# Designing a helical minibinder against ribosomal protein uL14c

How can a pair of helices cover a patch of hydrophobic side chains while accommodating the charges around it? That was the problem posed by the large ribosomal subunit protein uL14c from *Psilotum nudum*. The site lay mostly on β-strands, where nonpolar groups were interspersed with polar and charged ones. Nothing was tested at the bench: all structures and effects on binding were computed.

Target sequence: MIQPQSYLKVTDNSGARKLMCIRILGTNNCKYANTGDTIIAVVKESVPNMPVKKSEIVRAVIVRTRKEMKRDNGIIIRFDDNAAVVINREGNLKGTRVHGPVDRELWKKNFTKIVSLAPEAF

Starting binder sequence: SEEEEEEARRKAMYKSLIREMREEVEEMEAEAREEGDEDNPDLRLARANYEELIELYREEFGDDDQ

Computed backbone of the complex, before any changes:
Amino acid sequence: MIQPQSYLKVTDNSGARKLMCIRILGTNNCKYANTGDTIIAVVKESVPNMPVKKSEIVRAVIVRTRKEMKRDNGIIIRFDDNAAVVINREGNLKGTRVHGPVDRELWKKNFTKIVSLAPEAF
Amino acid sequence: SEEEEEEARRKAMYKSLIREMREEVEEMEAEAREEGDEDNPDLRLARANYEELIELYREEFGDDDQ
């Protein structure tokens, strides 16, 4: 379950490596964030000499979670970790590549660019 | 009471982050002063990040929480 203080791996090449969730963006008093949700997070680890720096406040889209989710076809899927990609205020990716699998449900939520950059979608 | 505990946890999270960023900005300011580069881009970004975190706190808890 992703909530404030949850840590997420960054799976793009923006320079961020680890995020801590500060706030879940959206409506309806959601306690937890899921795939396709946008969060505000602080960068806890970063790669040197890259645009995204440690301690930077960023927006990120969750691309996979450890939570088991039932698909429309009845299949239950979960990932081995919680991961996100960094976006700007316009909702565009800051990175140019996405590493590792992403949740296919992102396509349904109009995150087609993220899915197109990922090596796999499940 | 569960909502009160969650709110307290979130507030404590913000205060810890604000303290960390304030200390980081202060360290960068001291380093910049010694090097004579007091208005460099990295320091400007660190200050902006700190200010953004303060605004996020105020949006959620208001100004009365200092």

In the 66-residue binder, helix 1 laid Met13, Tyr14 and Leu17 against the target's Ile22, and Met21 against its Ser55 and Ile57. On helix 2, Leu56 contacted the target's Arg23, Ile40 and Ile57, while Glu59 and Glu60 formed salt bridges with Arg23. Each design was made from, and compared with, the baseline, meaning the best binder up to that point.

## Design 1

K15R and M21H, both in helix 1, were predicted to be advantageous. Met21 had packed against the target's Ser55 and Ile57. Histidine gave up Ile57 but stayed against Ser55 and hydrogen-bonded to its backbone. Position 15 made no lasting contact as either lysine or arginine, so the new bond was the likelier explanation, although neither change was tried alone. This design became the baseline.

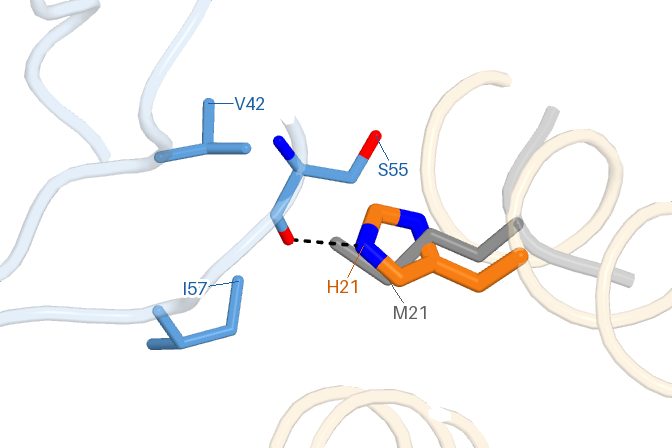
M21H near the target's Val42, Ser55 and Ile57, with the old side chain gray, the new one orange and target residues blue. In every panel, a dashed line is a polar contact in that particular model; the text counts only contacts that most of the models share.

## Design 2

The pair R10N and L45F was predicted to be tolerated, with no gain to justify replacing the baseline. Binder position 10 only grazed the target's Pro4, before and after. On helix 2, phenylalanine settled against the target's Glu56, which leucine had scarcely reached. However, the binder's Tyr14 and Leu17 lost their packing on target Ile22, perhaps offsetting that addition.

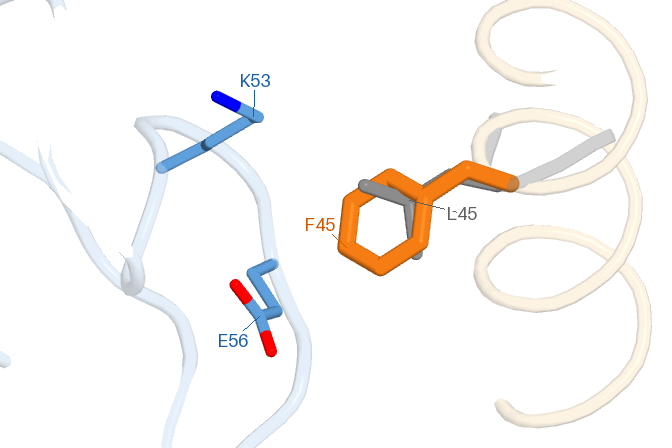
L45F beside the target's Lys53 and Glu56.

## Design 3

L56R with Y57T, in helix 2, was predicted to be severely damaging, and no reliable complex emerged. Leu56 had packed against the target's Arg23 and Ile40 and made a backbone hydrogen bond with Arg23, which Tyr57 only brushed. Substituting a cation for leucine beside a target arginine could have caused repulsion and spoiled the packing, though threonine may also have contributed.

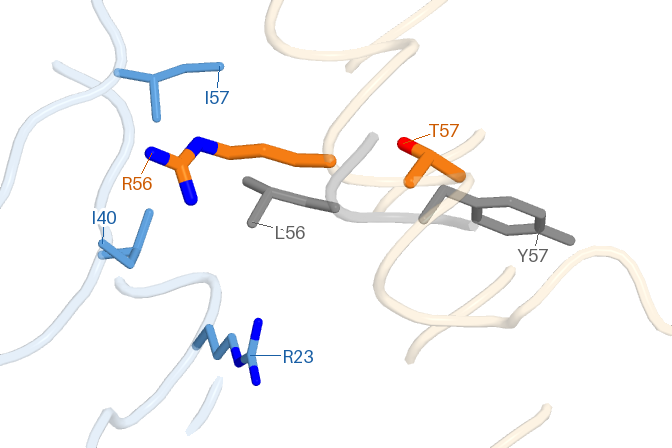
L56R and Y57T with the target's Arg23, Ile40 and Ile57.

## Design 4

For N49A and Y57Q, the predicted effect was neutral, and the baseline stood. Asn49 on helix 2 had rested on the target's Glu56 and Ile57, whereas alanine barely reached Ser55 and Ile57. Glutamine lost the tyrosine's marginal contact with target Arg23. Neither original side chain appeared essential in this setting.

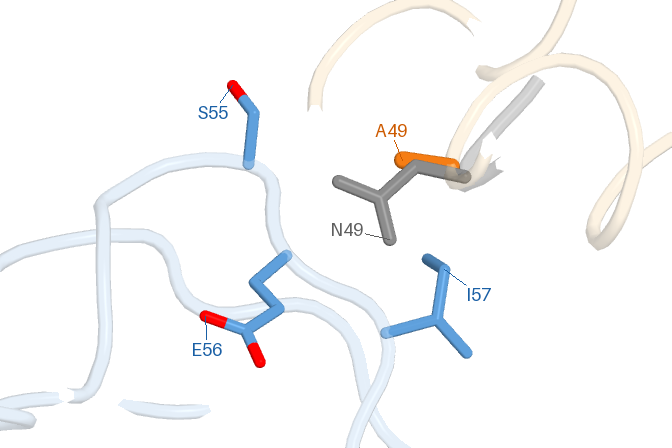
N49A facing the target's Ser55, Glu56 and Ile57.

## Design 5

Combining R9V with N49D left predicted binding about the same, so neither was kept. Position 9 of helix 1 remained at the fringe of the target's Gln5. Aspartate retained the asparagine's packing on target Ile57 and hydrogen-bonded to its backbone, but no longer rested on Glu56. The binder's Glu52 also lost contact with Ile57, so gains and losses may have balanced.

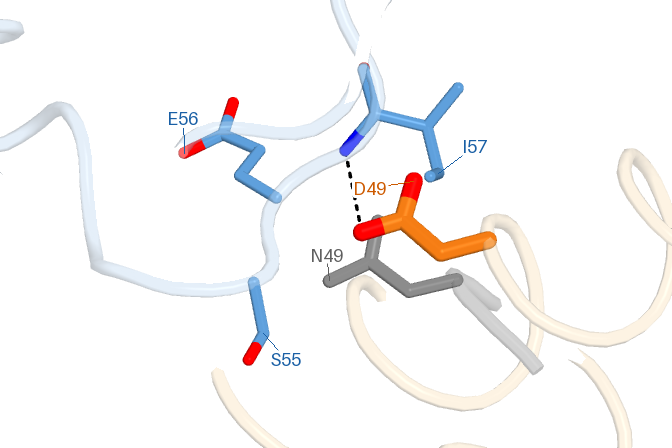
N49D alongside the target's Ser55, Glu56 and Ile57.

## Design 6

The design carrying L17F and Y57I was expected to be a far weaker binder, and could not be placed on the target with confidence. Leu17 had fitted against the target's Met20 and Ile22, where a rigid aromatic ring may have been too bulky. Binder Tyr57 had little contact to lose, but a β-branched replacement could have destabilized helix 2.

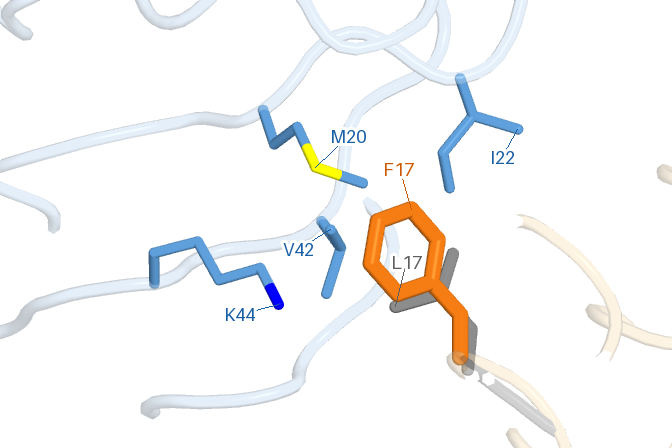
L17F, laid onto the earlier design's pose, among the target's Met20, Ile22, Val42 and Lys44.

## Design 7

E52R and E60V had a strongly negative predicted effect. Both removed helix 2 salt bridges, from Glu52 to the target's Arg89 and from Glu60 to its Arg23. Arg52 still packed on target Ile57 but brought a positive charge close to target Arg59, while Val60 merely rested against Arg23.

Elsewhere, binder Tyr14 gained a hydrogen bond to the backbone of target Ile22, but Leu17 lost its packing on Ile22, Leu53 lost Ile57, and Leu56 lost its backbone bond to Arg23. Poorer charge matching plausibly unsettled the interface.

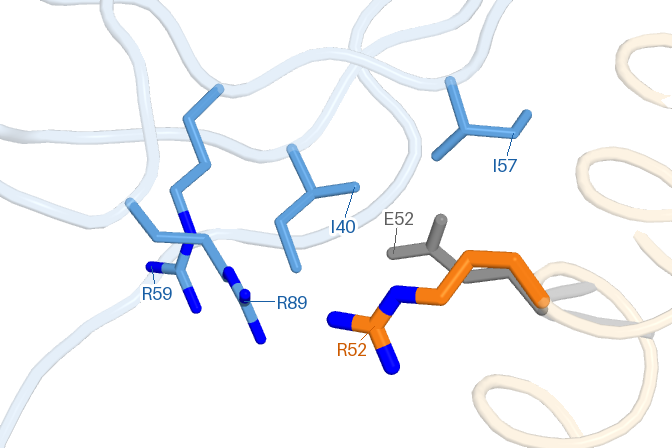
E52R amid the target's Ile40, Ile57, Arg59 and Arg89.

## Design 8

Together, E24M and E52I were predicted to strengthen binding. On helix 1, methionine packed against the target's Ser55, which Glu24 had hardly touched in the baseline. Isoleucine kept position 52 on target Ile57 while surrendering the salt bridge to Arg89. Better nonpolar packing may have outweighed that ion pair, though the credit could not be divided. Both changes joined K15R and M21H in the new baseline.

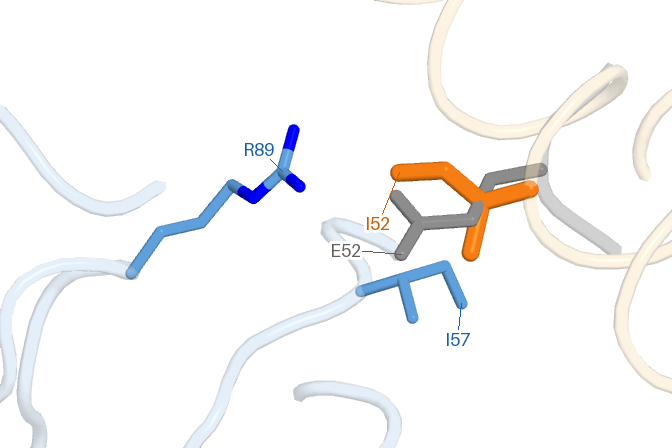
E52I next to the target's Ile57 and Arg89.

## Design 9

E7R and S16R, in helix 1, were predicted to be tolerated without improving on the baseline. Position 7 had no steady partner with either charge. Arg16 reached the target's Gln5 and formed a hydrogen bond that serine had not made. Such a bond probably had to compete with water, limiting its value.

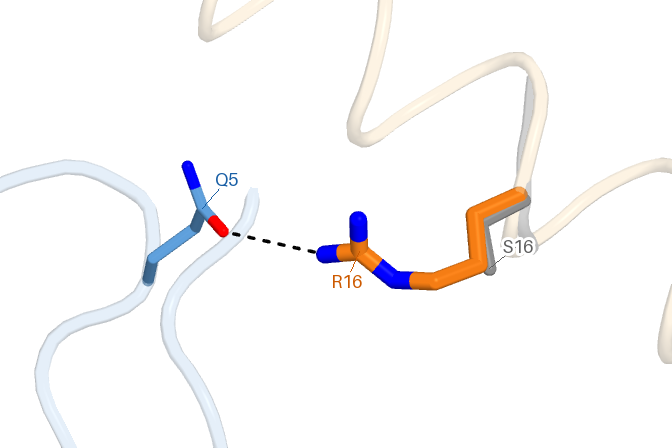
S16R and the target's Gln5.

## Design 10

With H21P and I52E, the predicted effect was strongly negative. Proline lost the histidine's bond to the backbone of target Ser55 and, lacking an amide hydrogen, probably distorted helix 1. Glu52 kept its place on target Ile57 and restored the Arg89 salt bridge.

Other contacts shifted too: binder Met13, Leu45 and Asn49 lost packing on the target's Pro4, Glu56 and Ile57, respectively. Asn49 gained a bond to the Ser55 backbone, while binder Arg10 approached the like-charged target Arg23.

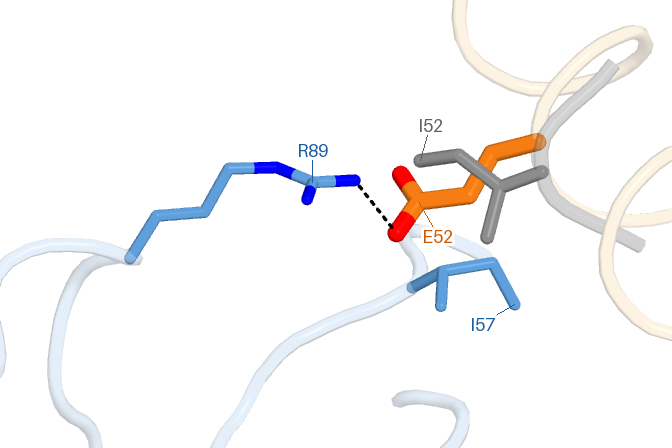
I52E with the target's Ile57 and Arg89.

## Design 11

Pairing S16R with E35D made no appreciable difference to predicted binding, and the baseline was retained. Arg16 again added a hydrogen bond to the target's Gln5, while position 35 of helix 1 had no steady contact as either acid. The repeat suggested that this bond was worth little.

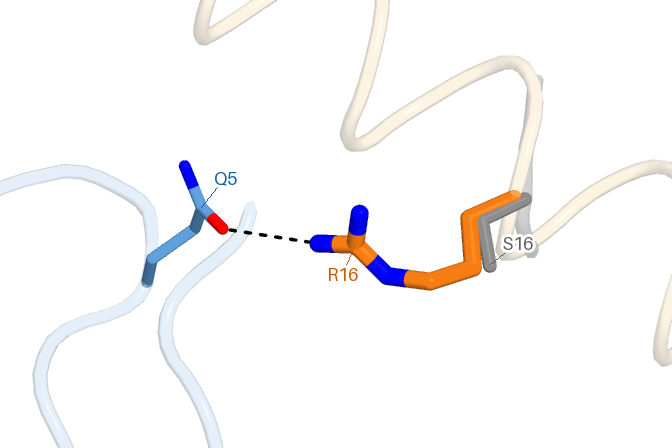
S16R shown with the target's Gln5.

## Design 12

N49Y and L53M were predicted to weaken binding greatly, leaving no dependable binding orientation. In this baseline, Asn49 packed against the target's Glu56 and Ile57 and hydrogen-bonded to the Ile57 backbone; Leu53, one helical turn away, also rested on Ile57. Since alanine and aspartate had been accommodated at position 49, tyrosine may have been too large, although methionine could share the blame.

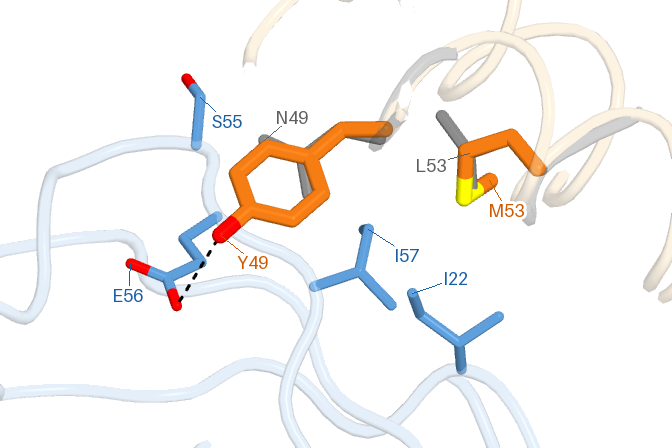
N49Y and L53M near the target's Ile22, Ser55, Glu56 and Ile57.

## Design 13

H21E with N49M was expected to give a much weaker binder, and again the complex could not be modelled confidently. The changes replaced residues that had bonded to the target backbone, His21 at Ser55 and Asn49 at Ile57. Glutamate could not donate a side-chain hydrogen bond as histidine could, and methionine was longer than asparagine and nonpolar. Either mismatch might have been responsible.

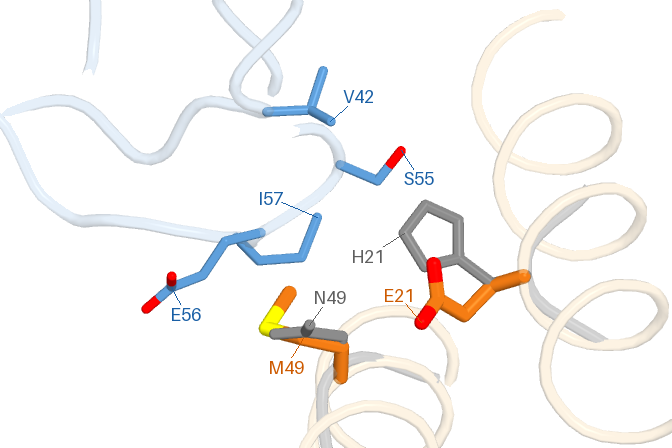
N49M and H21E, laid onto the earlier design's pose, with the target's Val42, Ser55, Glu56 and Ile57.

## Design 14

The predicted effect of E6D and R10M was negligible, and they were not carried forward. The shorter aspartate lost Glu6's salt bridge to the target's Lys31, while methionine packed on target Pro4 as arginine had. These loop contacts near the start of helix 1 seemed forgiving.

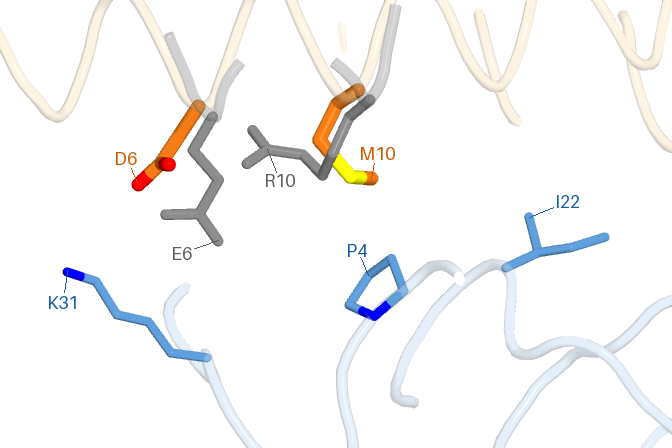
R10M and E6D with the target's Pro4, Ile22 and Lys31.

## Design 15

E6Q and M13S were predicted to be highly damaging. Glutamine lost the salt bridge to target Lys31 and only skimmed that residue. Met13 had spanned the target's Pro4, Gln5, Met20 and Ile22, but serine reached just Gln5. Because the same bridge had been dispensable in design 14, the loss of methionine's broad packing was the likelier cause.

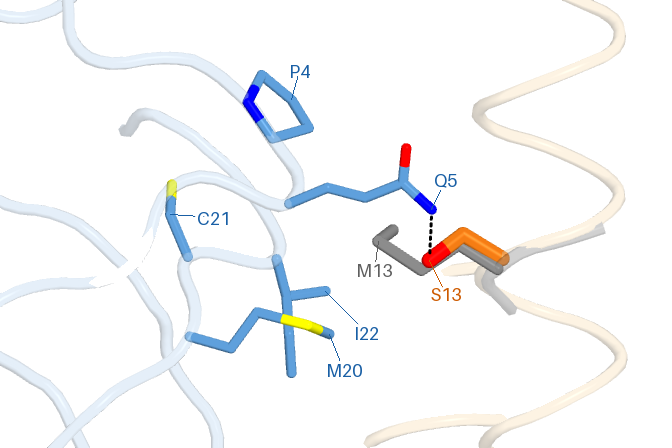
M13S opposite the target's Pro4, Gln5, Met20, Cys21 and Ile22.

## Design 16

The combination of H21F and I52E was predicted to weaken binding. Phenylalanine packed against the target's Val42, Ser55 and Ile57 but could not supply histidine's hydrogen bond. Glu52 stayed on Ile57 and regained the bridge to target Arg89, while binder Leu45 and Leu53 lost contact with Glu56 and Ile57, respectively. The decline was smaller than in design 10, which shared I52E, suggesting that phenylalanine was less disruptive than proline.

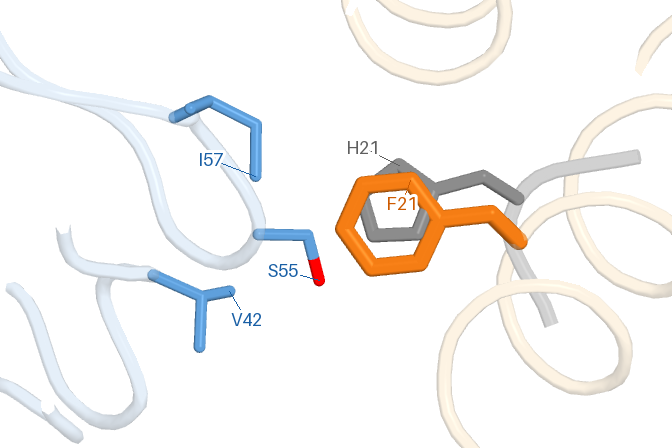
H21F against the target's Val42, Ser55 and Ile57.

## Design 17

For L17V and L56M, the predicted effect was negative. The smaller valine lost the target's Ile22 and scarcely reached Met20. Methionine preserved Leu56's contacts with target Arg23 and Ile40 and added Ile22. Elsewhere, binder Glu20 gained a salt bridge to target Lys44 and His21 packed on Ser55, but Tyr14 lost Ile22. Thinner packing by helix 1 probably outweighed the additions.

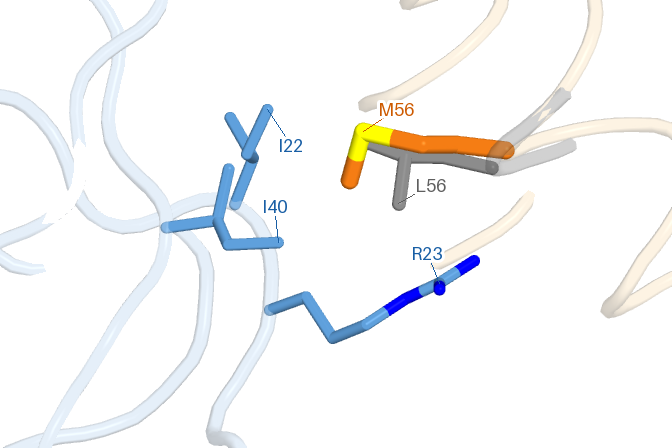
L56M with the target's Ile22, Arg23 and Ile40.

## The final design

Design 8, carrying K15R, M21H, E24M and E52I, was the best overall. It was expected to be a stronger binder than the starting sequence, and its interface was predicted with confidence.

Final binder sequence: SEEEEEEARRKAMYRSLIREHREMVEEMEAEAREEGDEDNPDLRLARANYEILIELYREEFGDDDQ

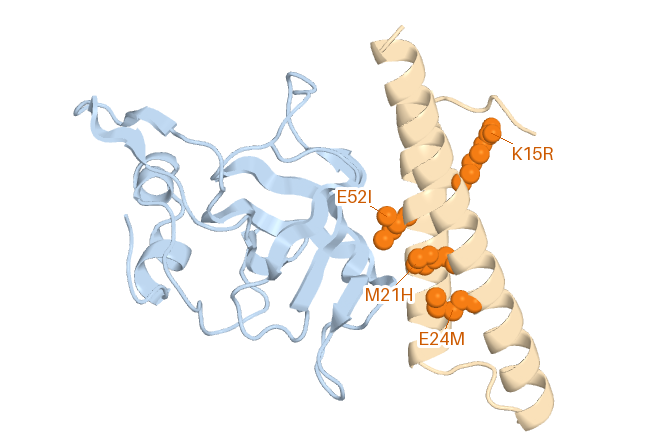
The final complex, with the target pale blue, the binder pale orange and side chains that differ from the start as orange spheres.

## What the target favored

Because changes came in pairs, preferences at single positions remained inferences. The predictions favored well-fitted aliphatic side chains at the center: binder Met13 and Leu17 over the target's Met20 and Ile22, Ile52 and Leu53 on its Ile57, and Leu56 against its Arg23 and Ile40. Around the target's Ser55 to Ile57, they favored a hydrogen-bonding histidine at binder position 21, methionine at 24 and a compact residue at 49. Binder Glu59 and Glu60 complemented target Arg23, whereas polar contacts with the target's Gln5 and Lys31 seemed to matter little.

The predictions argued against shrinking binder Met13, enlarging or shrinking Leu17, placing proline at 21 or bulk at 49, and introducing positive charge at 52 or 56, close to the target's arginines.